# Reshaping a minibinder for a Pseudonocardia CBS domain-containing protein

The starting design is a 65-residue minibinder that lays two helices against a CBS domain-containing protein from Pseudonocardia. The structures and effects described here come from a computational model, so they are plausible predictions that no measurement has checked.

Target sequence: MVAHVPRTADRVRSEFTRVGEADRPAREQSGRRPRSPGPRHREEELMNIADVLDAKGRTVHSVVPWATVAEAVERLEKHRVGALLVSDGDGRINGIVSERDVIRELARRGTRLLAANVEDIMTRNVSTASSTESLTHAMALMTRGRYRHLPVVDRGQLVGLVSIGDLVQHRVREMELQTGVLRDAYLAAR

Starting binder sequence: PEITPDMSPEEVAAARRLQPRIDDAARKVREARARIRRDGGSPEAEAELARLKEEHRRLEEEAEQ

Structure prediction before any mutation:
């Protein structure tokens, strides 16, 4: 799937504004009622990637493939992020460059690294996920591919970038909520 | 150019005016790279690519000032 990458990193994604179309409730149909919550009815309440993006923000910082590593390091620090999307503005995700990539290649190349192009060190073959996917599925995908960052694409458009740390933090919160619900259900059934 | 919450309206407007020039420079680099991949490089093609990359970089530096 090819995703459109907004120019200038974060402020010109007109189709994916932060007004959150995915967050608006559907108009309730006449005659339908939501199911009452029961002790084991939690699948509809599990967090998805959209919930993570709502909490962390949807801005995705990027660089062109021919940017130098020095420029990428400056952007990583300026925006206080662990990774940048690599895209040449043709609507494609060329890769991801991370602090880990920089550190690994610095060990190999020394200071010559700073003049190299980002595309020479970036991670290629980047998997993506939709914002509606569960945290568990996203974490499994990242573990399988050994990715620490996952671009989020809805309907062919980039809507965010999440790290494994983002997902872990929110998955732990999700599990804590599930445990509390199970405890309450157990106590009520006594 | 990156727009931050602490920029004035004049700074935002300046960044928006510069962005088409940055986009155009990026497009020229992209096209030159595609031509080399498709047709093979030559010393002249590589020199032109280097010039286009430098022009794109210069415009991005201007946007940061």
């Amino acid at each position: 799937m090819v995703a459109h990458v907004p120019r200038t990193a974060d402020r010109v994604r007109s189709e994916f504004t932060r007004v959150g179309e995915a967050d608006r409730p559907a108009r309730e149909q006449s005659g339908r009622r939501p199911r009452s919550p029961g002790p084991r009815h939690r699948e509809e309440e599990l967090m998805n990637i959209a919930d993570v993006l709502d909490a962390k923000g949807r801005t995705v910082h990027s660089v062109v493939p021919w940017a130098t590593v020095a420029e990428a390091v400056e952007r990583l620090e300026k925006h206080r992020v662990g990774a940048l999307l690599v895209s040449d503005g043709d609507g494609r995700i060329n890769g991801i460059v991370s602090e880990r990539d920089v550190i690994r290649e610095l060990a190999r190349r020394g200071t010559r690294l700073l003049a190299a192009n980002v595309e020479d060190i970036m991670t290629r073959n980047v998997s993506t996920a939709s914002s509606t996917e569960s945290l568990t599925h996203a974490m499994a995908l990242m573990t399988r591919g050994r990715y620490r960052h996952l671009p989020v694409v809805d309907r062919g458009q980039l809507v965010g970038l999440v790290s494994i740390g983002d997902l872990v933090q929110h998955r732990v919160r999700e599990m804590e909520l599930q445990t509390g619900v199970l405890r309450d259900a157990y106590l009520a059934a006594r | 150019p990156e727009i931050t919450p602490d920029m004035s309206p004049e700074e935002v407007a300046a960044a928006r005016r510069l962005q088409p020039r940055i986009d155009d420079a990026a497009r020229k680099v992209r096209e030159a790279r595609a031509r080399i991949r498709r047709d093979g490089g030559s010393p002249e093609a590589e020199a032109e690519l280097a010039r286009l990359k430098e022009e794109h970089r210069r415009l991005e530096e201007e946007a940061e000032q």

The binder surrounds the target's Trp66, an exposed aromatic loop residue, with Ala26, Val29 and Arg33 from its first helix and Lys53 and His56 from its second. Farther out, binder Arg30 meets the target loop holding Asp88 and Asp90, while binder Asp23, Arg33 and Glu60 form salt bridges with target Arg7, Glu119 and Arg75, respectively.

Each design below is built from and compared with the baseline, the best design up to that point. Substitutions always refer to the binder.

## R33I and K53L

Arg33 and Lys53 both lie against target Trp66, and Arg33 also pairs with target Glu119. What happens when both become hydrophobic?

The design ranks far lower, with no reliable placement on the target, and is dropped. Isoleucine and leucine might seem natural neighbors for an aromatic ring, but they branch where the old side chains were slender and flexible. Either that shape or the lost charge could be responsible.

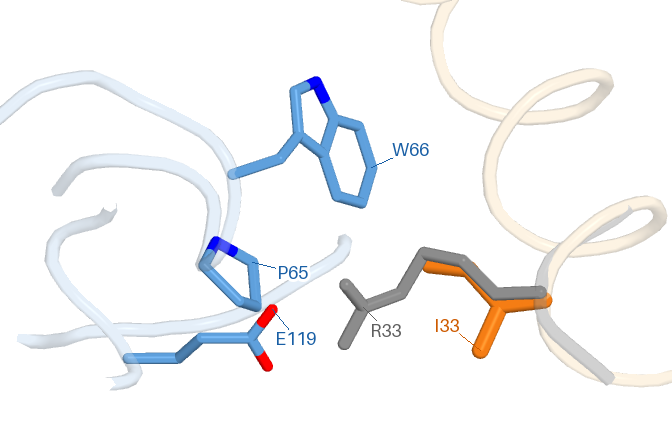
R33I overlaid on the baseline pose near target Pro65, Trp66 and Glu119, with the old side chain gray, the new one orange and target residues blue. Dashes in these pictures mark polar contacts in a single prediction; the description keeps to bonds found in a majority of the models.

## I3E, D23Y, R30L and H56F

Ile3 grazes target Asp10, Asp23 pairs with target Arg7, Arg30 hydrogen-bonds to the target's Asp88 backbone, and His56 rests on target Val64 and Trp66. How do these substitutions fare together?

Predicted binding is sharply reduced, and the baseline stays. The model cannot settle on a pose. Leucine and phenylalanine side chains cannot donate hydrogen bonds, which may matter at positions 30 and 56, although no single cause can be separated out.

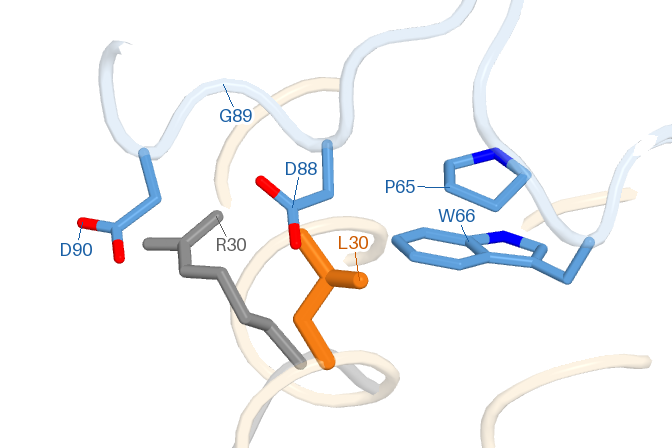
R30L overlaid on the baseline pose beside target Trp66, Asp88 and Asp90.

## E46D and E61A

Neither of these second-helix glutamates makes steady contact with the target. Does shortening one and neutralizing the other matter?

This design is predicted to bind better and becomes the baseline. The new residues make no steady contact either, but binder Arg57 gains a salt bridge with target Glu71. The benefit seems indirect, perhaps from having less negative charge near an acidic part of the target.

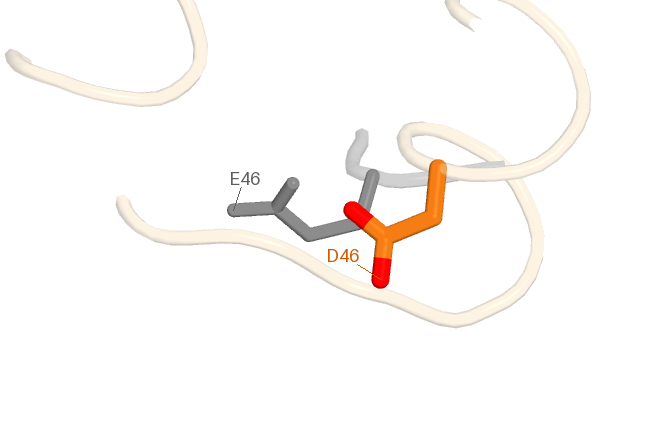
E46D, with no target residue close enough to show.

## P20V, K53E, H56S and A63G

Pro20 and Ala63 have no steady target partner. Lys53 touches target Trp66, while His56 now hydrogen-bonds to it as well as packing on it and target Val64. What follows from changing all four?

The design ranks far lower and is set aside, with no dependable pose to inspect. Reversing the charge at 53 is one suspect, and replacing a proline could alter the first helix, but the combination leaves the cause open.

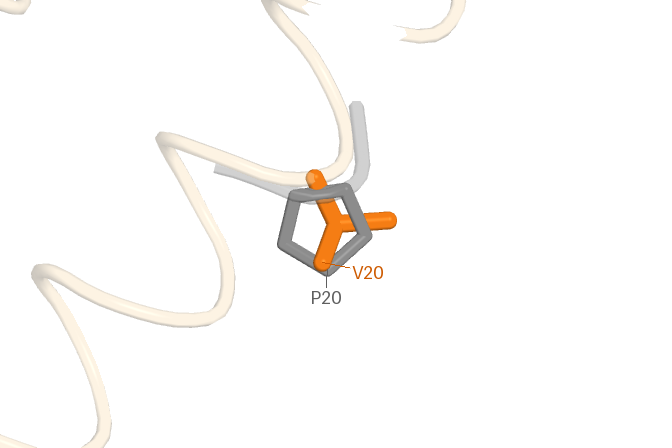
P20V overlaid on the baseline pose, with no target residue nearby.

## E2Q and R30Y

Glu2, in the binder's opening loop, touches target His79. Arg30 lies along target Asp88 and Asp90. How do an amide and an aromatic ring serve in their places?

Predicted binding falls steeply, no convincing complex forms, and neither substitution is kept. Tyrosine can donate a hydrogen bond, but it probably lacks the flexibility and positive charge that suit arginine to this acidic loop. E2Q may contribute too.

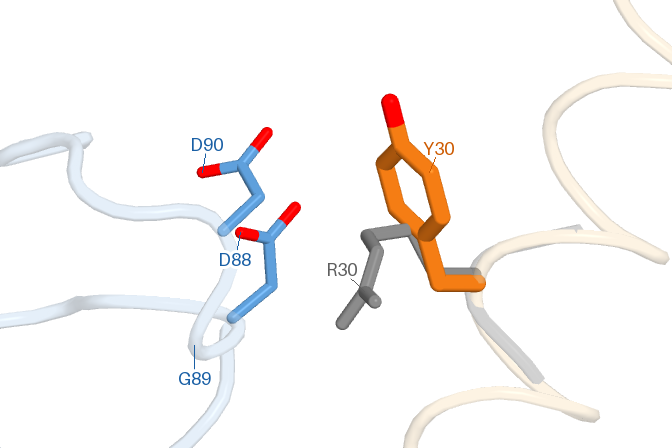
R30Y overlaid on the baseline pose beside target Asp88, Gly89 and Asp90.

## R30Q and R57K

Arg30 hydrogen-bonds to the target backbone at Asp88. Arg57 does so at target Trp66 and also pairs with target Glu71. What comes of these chemically milder substitutions?

They rank far lower, leaving the baseline in place and the pose uncertain. Glutamine keeps polarity and lysine keeps charge, but neither has arginine's broad, flat guanidinium group, which can serve several acceptors at once. That may be what one or both sites need.

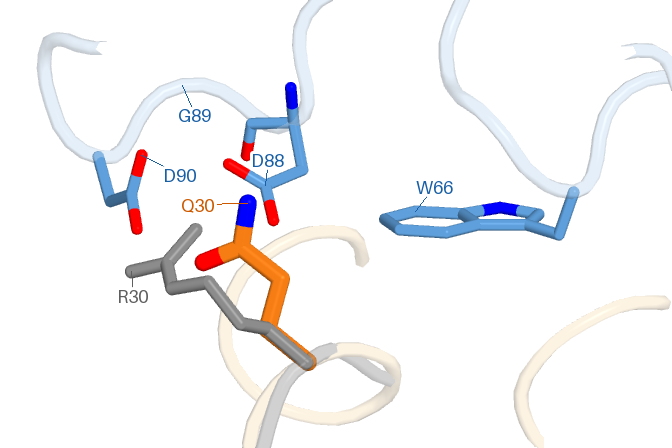
R30Q overlaid on the baseline pose near target Trp66, Asp88 and Asp90.

## D23N and R33H

Asp23 pairs with target Arg7, and Arg33 pairs with target Glu119 while touching target Trp66. What is the effect of largely neutral replacements?

The design is predicted to bind far worse and is discarded. Without a trustworthy pose, the contacts offer no explanation. Both charge pairs would be weakened, but histidine also puts a rigid ring beside the tryptophan, so neither salt bridge is shown to be essential.

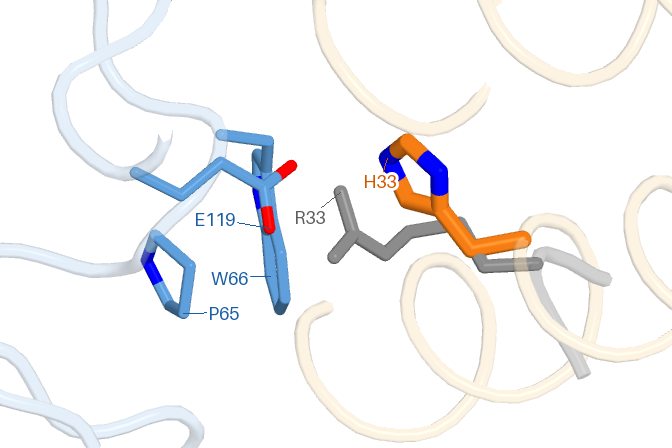
R33H near target Pro65, Trp66 and Glu119.

## H56N and E64Y

His56 contacts target Val64 and Trp66, while Glu64 forms salt bridges with target Arg75 and Lys78. How do asparagine and tyrosine compare?

Predicted binding is reduced, so the baseline holds. Asn56 keeps the hydrogen bond to target Trp66. Tyr64 packs on target Arg75 and Lys78 and hydrogen-bonds to the target's Glu74 backbone, but cannot pair by charge, which is a likely cost. The pose shifts, and binder Asp23 and Ala26 lose their contacts.

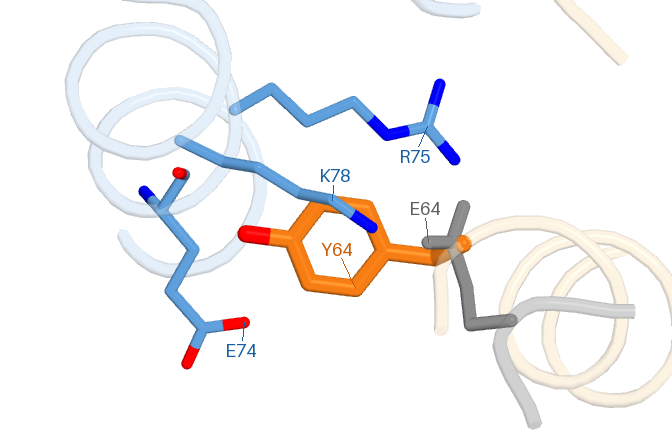
E64Y beside target Glu74, Arg75 and Lys78.

## K53Q and H56S

Lys53 and His56 both lie against target Trp66, with His56 also reaching target Val64. What happens with a neutral amide and a small hydroxyl here?

The design ranks far higher and becomes the baseline. Both new residues pack on target Trp66, and Ser56 preserves the hydrogen bond. In the shifted pose, binder Arg57 packs on target Trp66 and Ala67 but loses its salt bridge, and binder Glu2 hydrogen-bonds to target Thr59. Binder Asp23 and Arg33 give up some packing.

The smaller serine may let the second helix settle around the tryptophan, though credit belongs to the pair. Its success here suggests that its companions caused the earlier poor result with H56S.

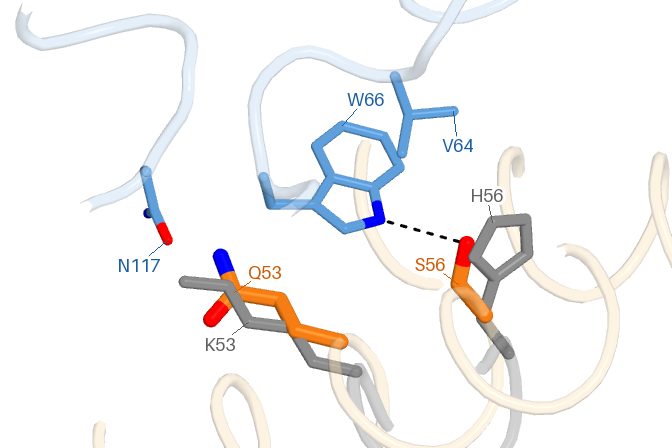
H56S and K53Q around target Val64, Trp66 and Asn117.

## E11Q and D24E

Glu11 and Asp24 sit on the first helix without steady target contacts. Do these conservative substitutions make a difference?

Predicted binding is essentially unchanged, and they are not carried forward. Neither new residue engages the target. As the pose shifts, binder Glu2 trades its hydrogen bond to target Thr59 for packing on target His61, and binder Asp23 loses its salt bridge, suggesting that these outer contacts are expendable.

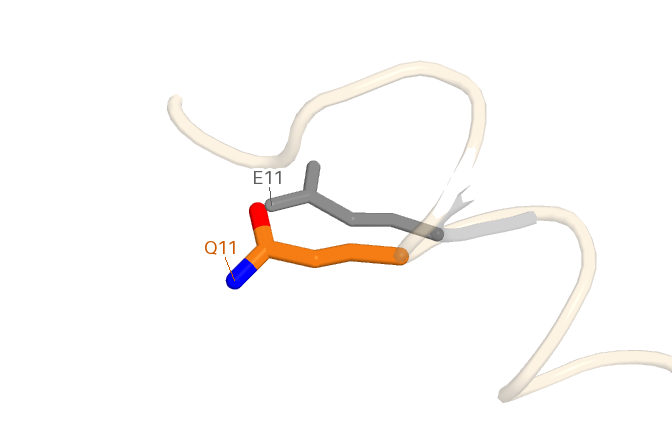
E11Q, with no target residue within close range.

## A26L and Q53K

Ala26 and Gln53 touch target Trp66 from different helices. What results from enlarging the first and returning the second to lysine?

The design is predicted to bind far worse, has no credible pose, and is dropped. Leucine may be awkward in the space between target Trp66 and Asp88, while lysine undoes part of the previous gain. Either could be the main cause.

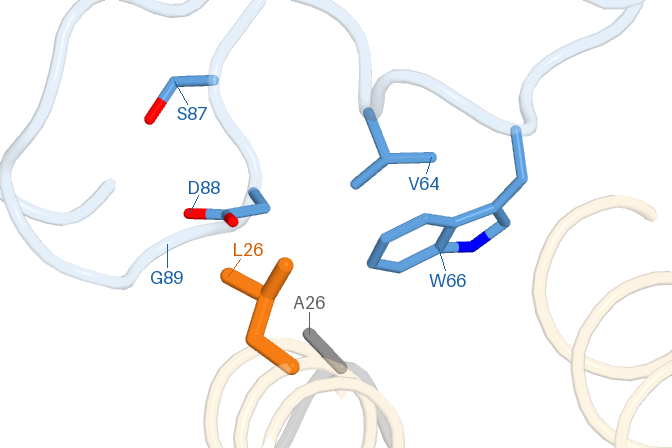
A26L overlaid on the baseline pose among target Val64, Trp66 and Asp88.

## A26N, G41P, E54A and A63G

Ala26 touches target Trp66. Gly41, in the connecting loop, and Glu54 and Ala63, on the second helix, have no steady target contact. How does this combination rank?

It ranks higher, and all four substitutions enter the baseline. Asn26 packs on target Trp66, while the others still lack steady partners. The pose shifts: binder Glu2 moves its hydrogen bond from target Thr59 to the Ser62 backbone, binder Asp23 loses its salt bridge, and binder Arg57 leaves target Ala67. A modest polar side chain may suit position 26, and proline may stiffen the loop, but neither effect is isolated.

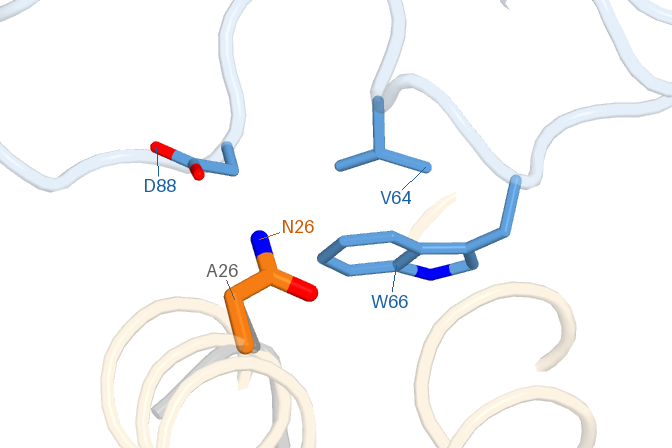
A26N beside target Val64, Trp66 and Asp88.

## R57H and E60Q

Arg57 hydrogen-bonds to the target's Trp66 backbone and packs on Trp66 and Glu71. Glu60 pairs with target Arg75. What happens when both give up their full charges?

Predicted binding is reduced, and the baseline is retained. In a shifted pose, His57 keeps the backbone bond, packs on target Trp66 and Ala67, and hydrogen-bonds to target Glu71. Gln60 only brushes target Val64 and Arg75. Histidine's contacts look reasonable, so weaker charge attraction at either position may be the cost.

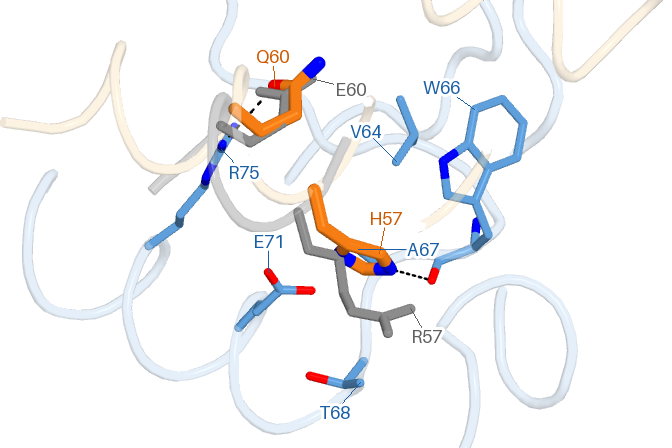
R57H and E60Q near target Trp66, Ala67, Glu71 and Arg75.

## R33Q and E60Q

Arg33 and Glu60 form salt bridges with target Glu119 and Arg75, respectively. How does glutamine do at both positions?

The design ranks about the same, so the baseline stands. Both bridges disappear, and the glutamines barely reach the target. The binder shifts, bringing its Ile3 and Thr4 against target Thr59, which may compensate. These bridges appear dispensable here, pointing tentatively to R57H as the costly part of the preceding design.

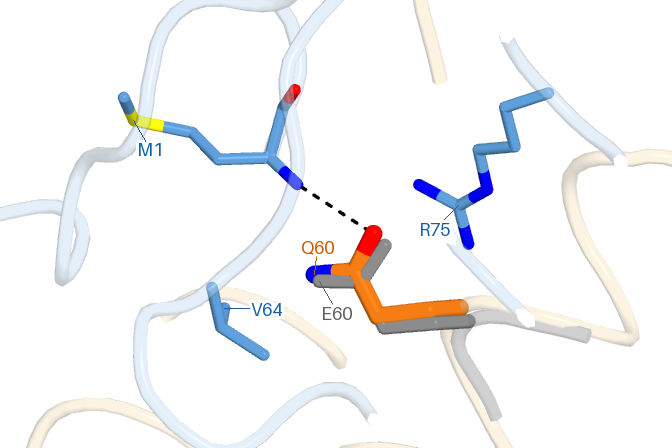
E60Q near target Val64 and Arg75.

## N26L, V29I, E64W and Q65E

Asn26 and Val29 pack on target Trp66. Glu64 pairs with target Arg75 and Lys78 and hydrogen-bonds to target His79, while Gln65 skims target Lys78. What do three larger hydrophobic residues and a terminal acid bring?

The design ranks far lower and is not kept. It adopts a different pose, with Leu26 and Ile29 still on target Trp66 and Leu26 reaching target Asp88. Trp64 hardly touches target Arg75, and Glu65 has no steady partner. Losing Glu64's polar network probably hurts, as the earlier tyrosine also suggests, and Leu26 again appears in a poor design.

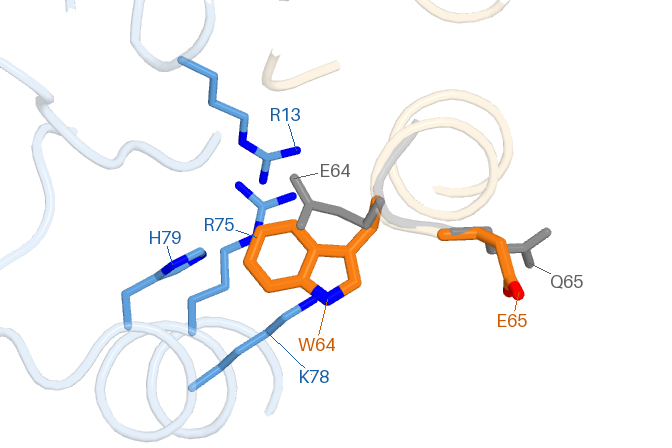
E64W and Q65E near target Arg75, Lys78 and His79, with the old binder overlaid on the new pose.

## N26A, P41G, Q53K and S56H

Asn26, Gln53 and Ser56 surround target Trp66, while Pro41 makes no steady contact. What happens when all four return to their starting identities?

Predicted binding drops greatly, and the baseline remains. Ala26, Lys53 and His56 all touch target Trp66, and binder Arg33 regains its packing there. However, the pose shifts, binder Arg57 loses its packing and backbone hydrogen bond at that tryptophan, and binder Glu2 releases target Ser62. This supports the idea that Gln53 and Ser56 help seat Arg57.

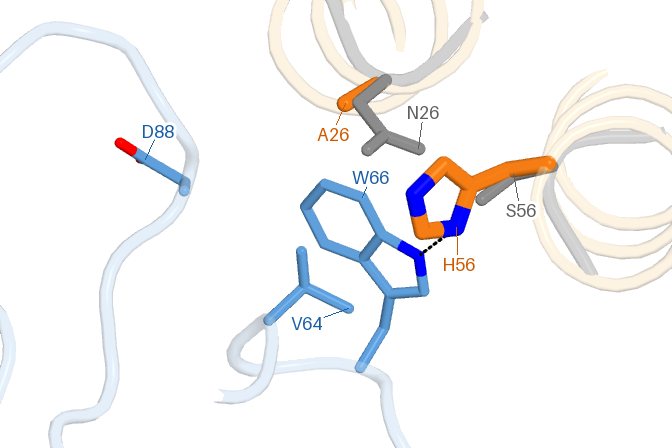
S56H and N26A around target Val64, Trp66 and Asp88, with the old binder overlaid on the new pose.

## N26A and A61E

Asn26 rests on target Trp66, and Ala61 has no steady partner. What is the effect of restoring alanine and glutamate?

The design is predicted to bind worse and is set aside. Ala26 still touches the tryptophan, but Glu61 sits close to the like-charged target Glu74. The shifted pose also costs binder Glu2 its bond to target Ser62 and brings binder Arg30 near both target Asp90 and Arg92, a mix of attraction and repulsion. Repulsion at 61 would fit the earlier gain with E61A, though N26A may share the blame.

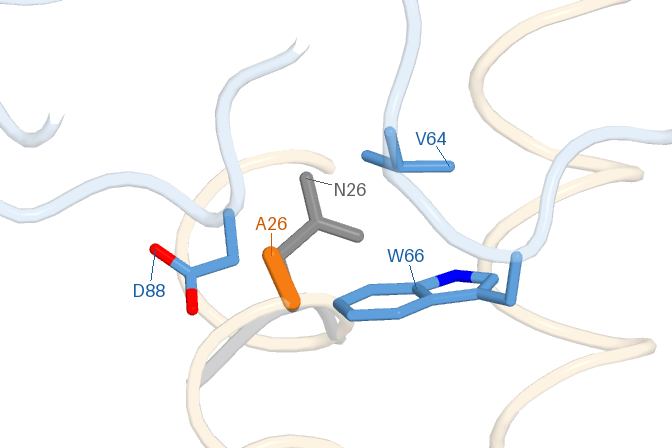
N26A beside target Val64, Trp66 and Asp88.

## What this target wants from a binder

The best design carries A26N, G41P, E46D, K53Q, E54A, H56S, E61A and A63G. It is predicted to bind far better than the start, with a confidently modelled interface.

Final binder sequence: PEITPDMSPEEVAAARRLQPRIDDANRKVREARARIRRDGPSPEADAELARLQAESRRLEAEGEQ

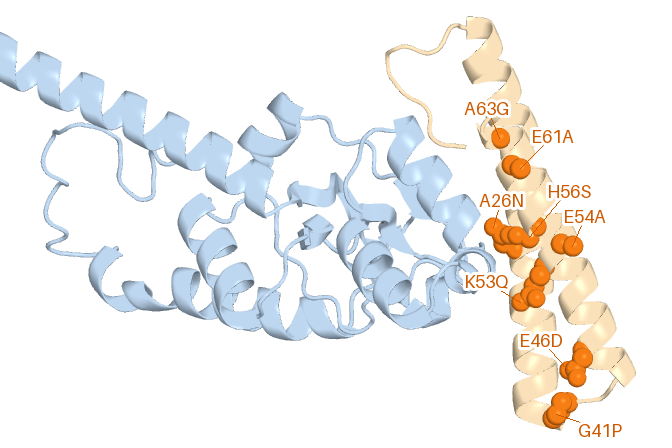
The final complex, with the target pale blue, the binder pale orange and side chains that differ from the start shown as orange spheres.

The predictions favor a close fit around target Trp66, built from binder Asn26, Val29, Gln53, Ser56 and Arg57. Compact or neutral polar side chains suit the first four positions, with Ser56 supplying a hydrogen bond, and arginine at 57 reaches the target backbone.

On either side, they favor binder Arg30 against the target's Asp88 and Asp90 loop, and binder Glu64 against target Arg75, Lys78 and His79. The salt bridges from binder positions 23, 33 and 60 appear less important.

They disfavor leucine at 26, a return to lysine and histidine at 53 and 56, aromatic residues at 64, replacement of Arg30 or Arg57, and an acid at 61 near target Glu74. Because substitutions always came in groups, each of these preferences remains an inference.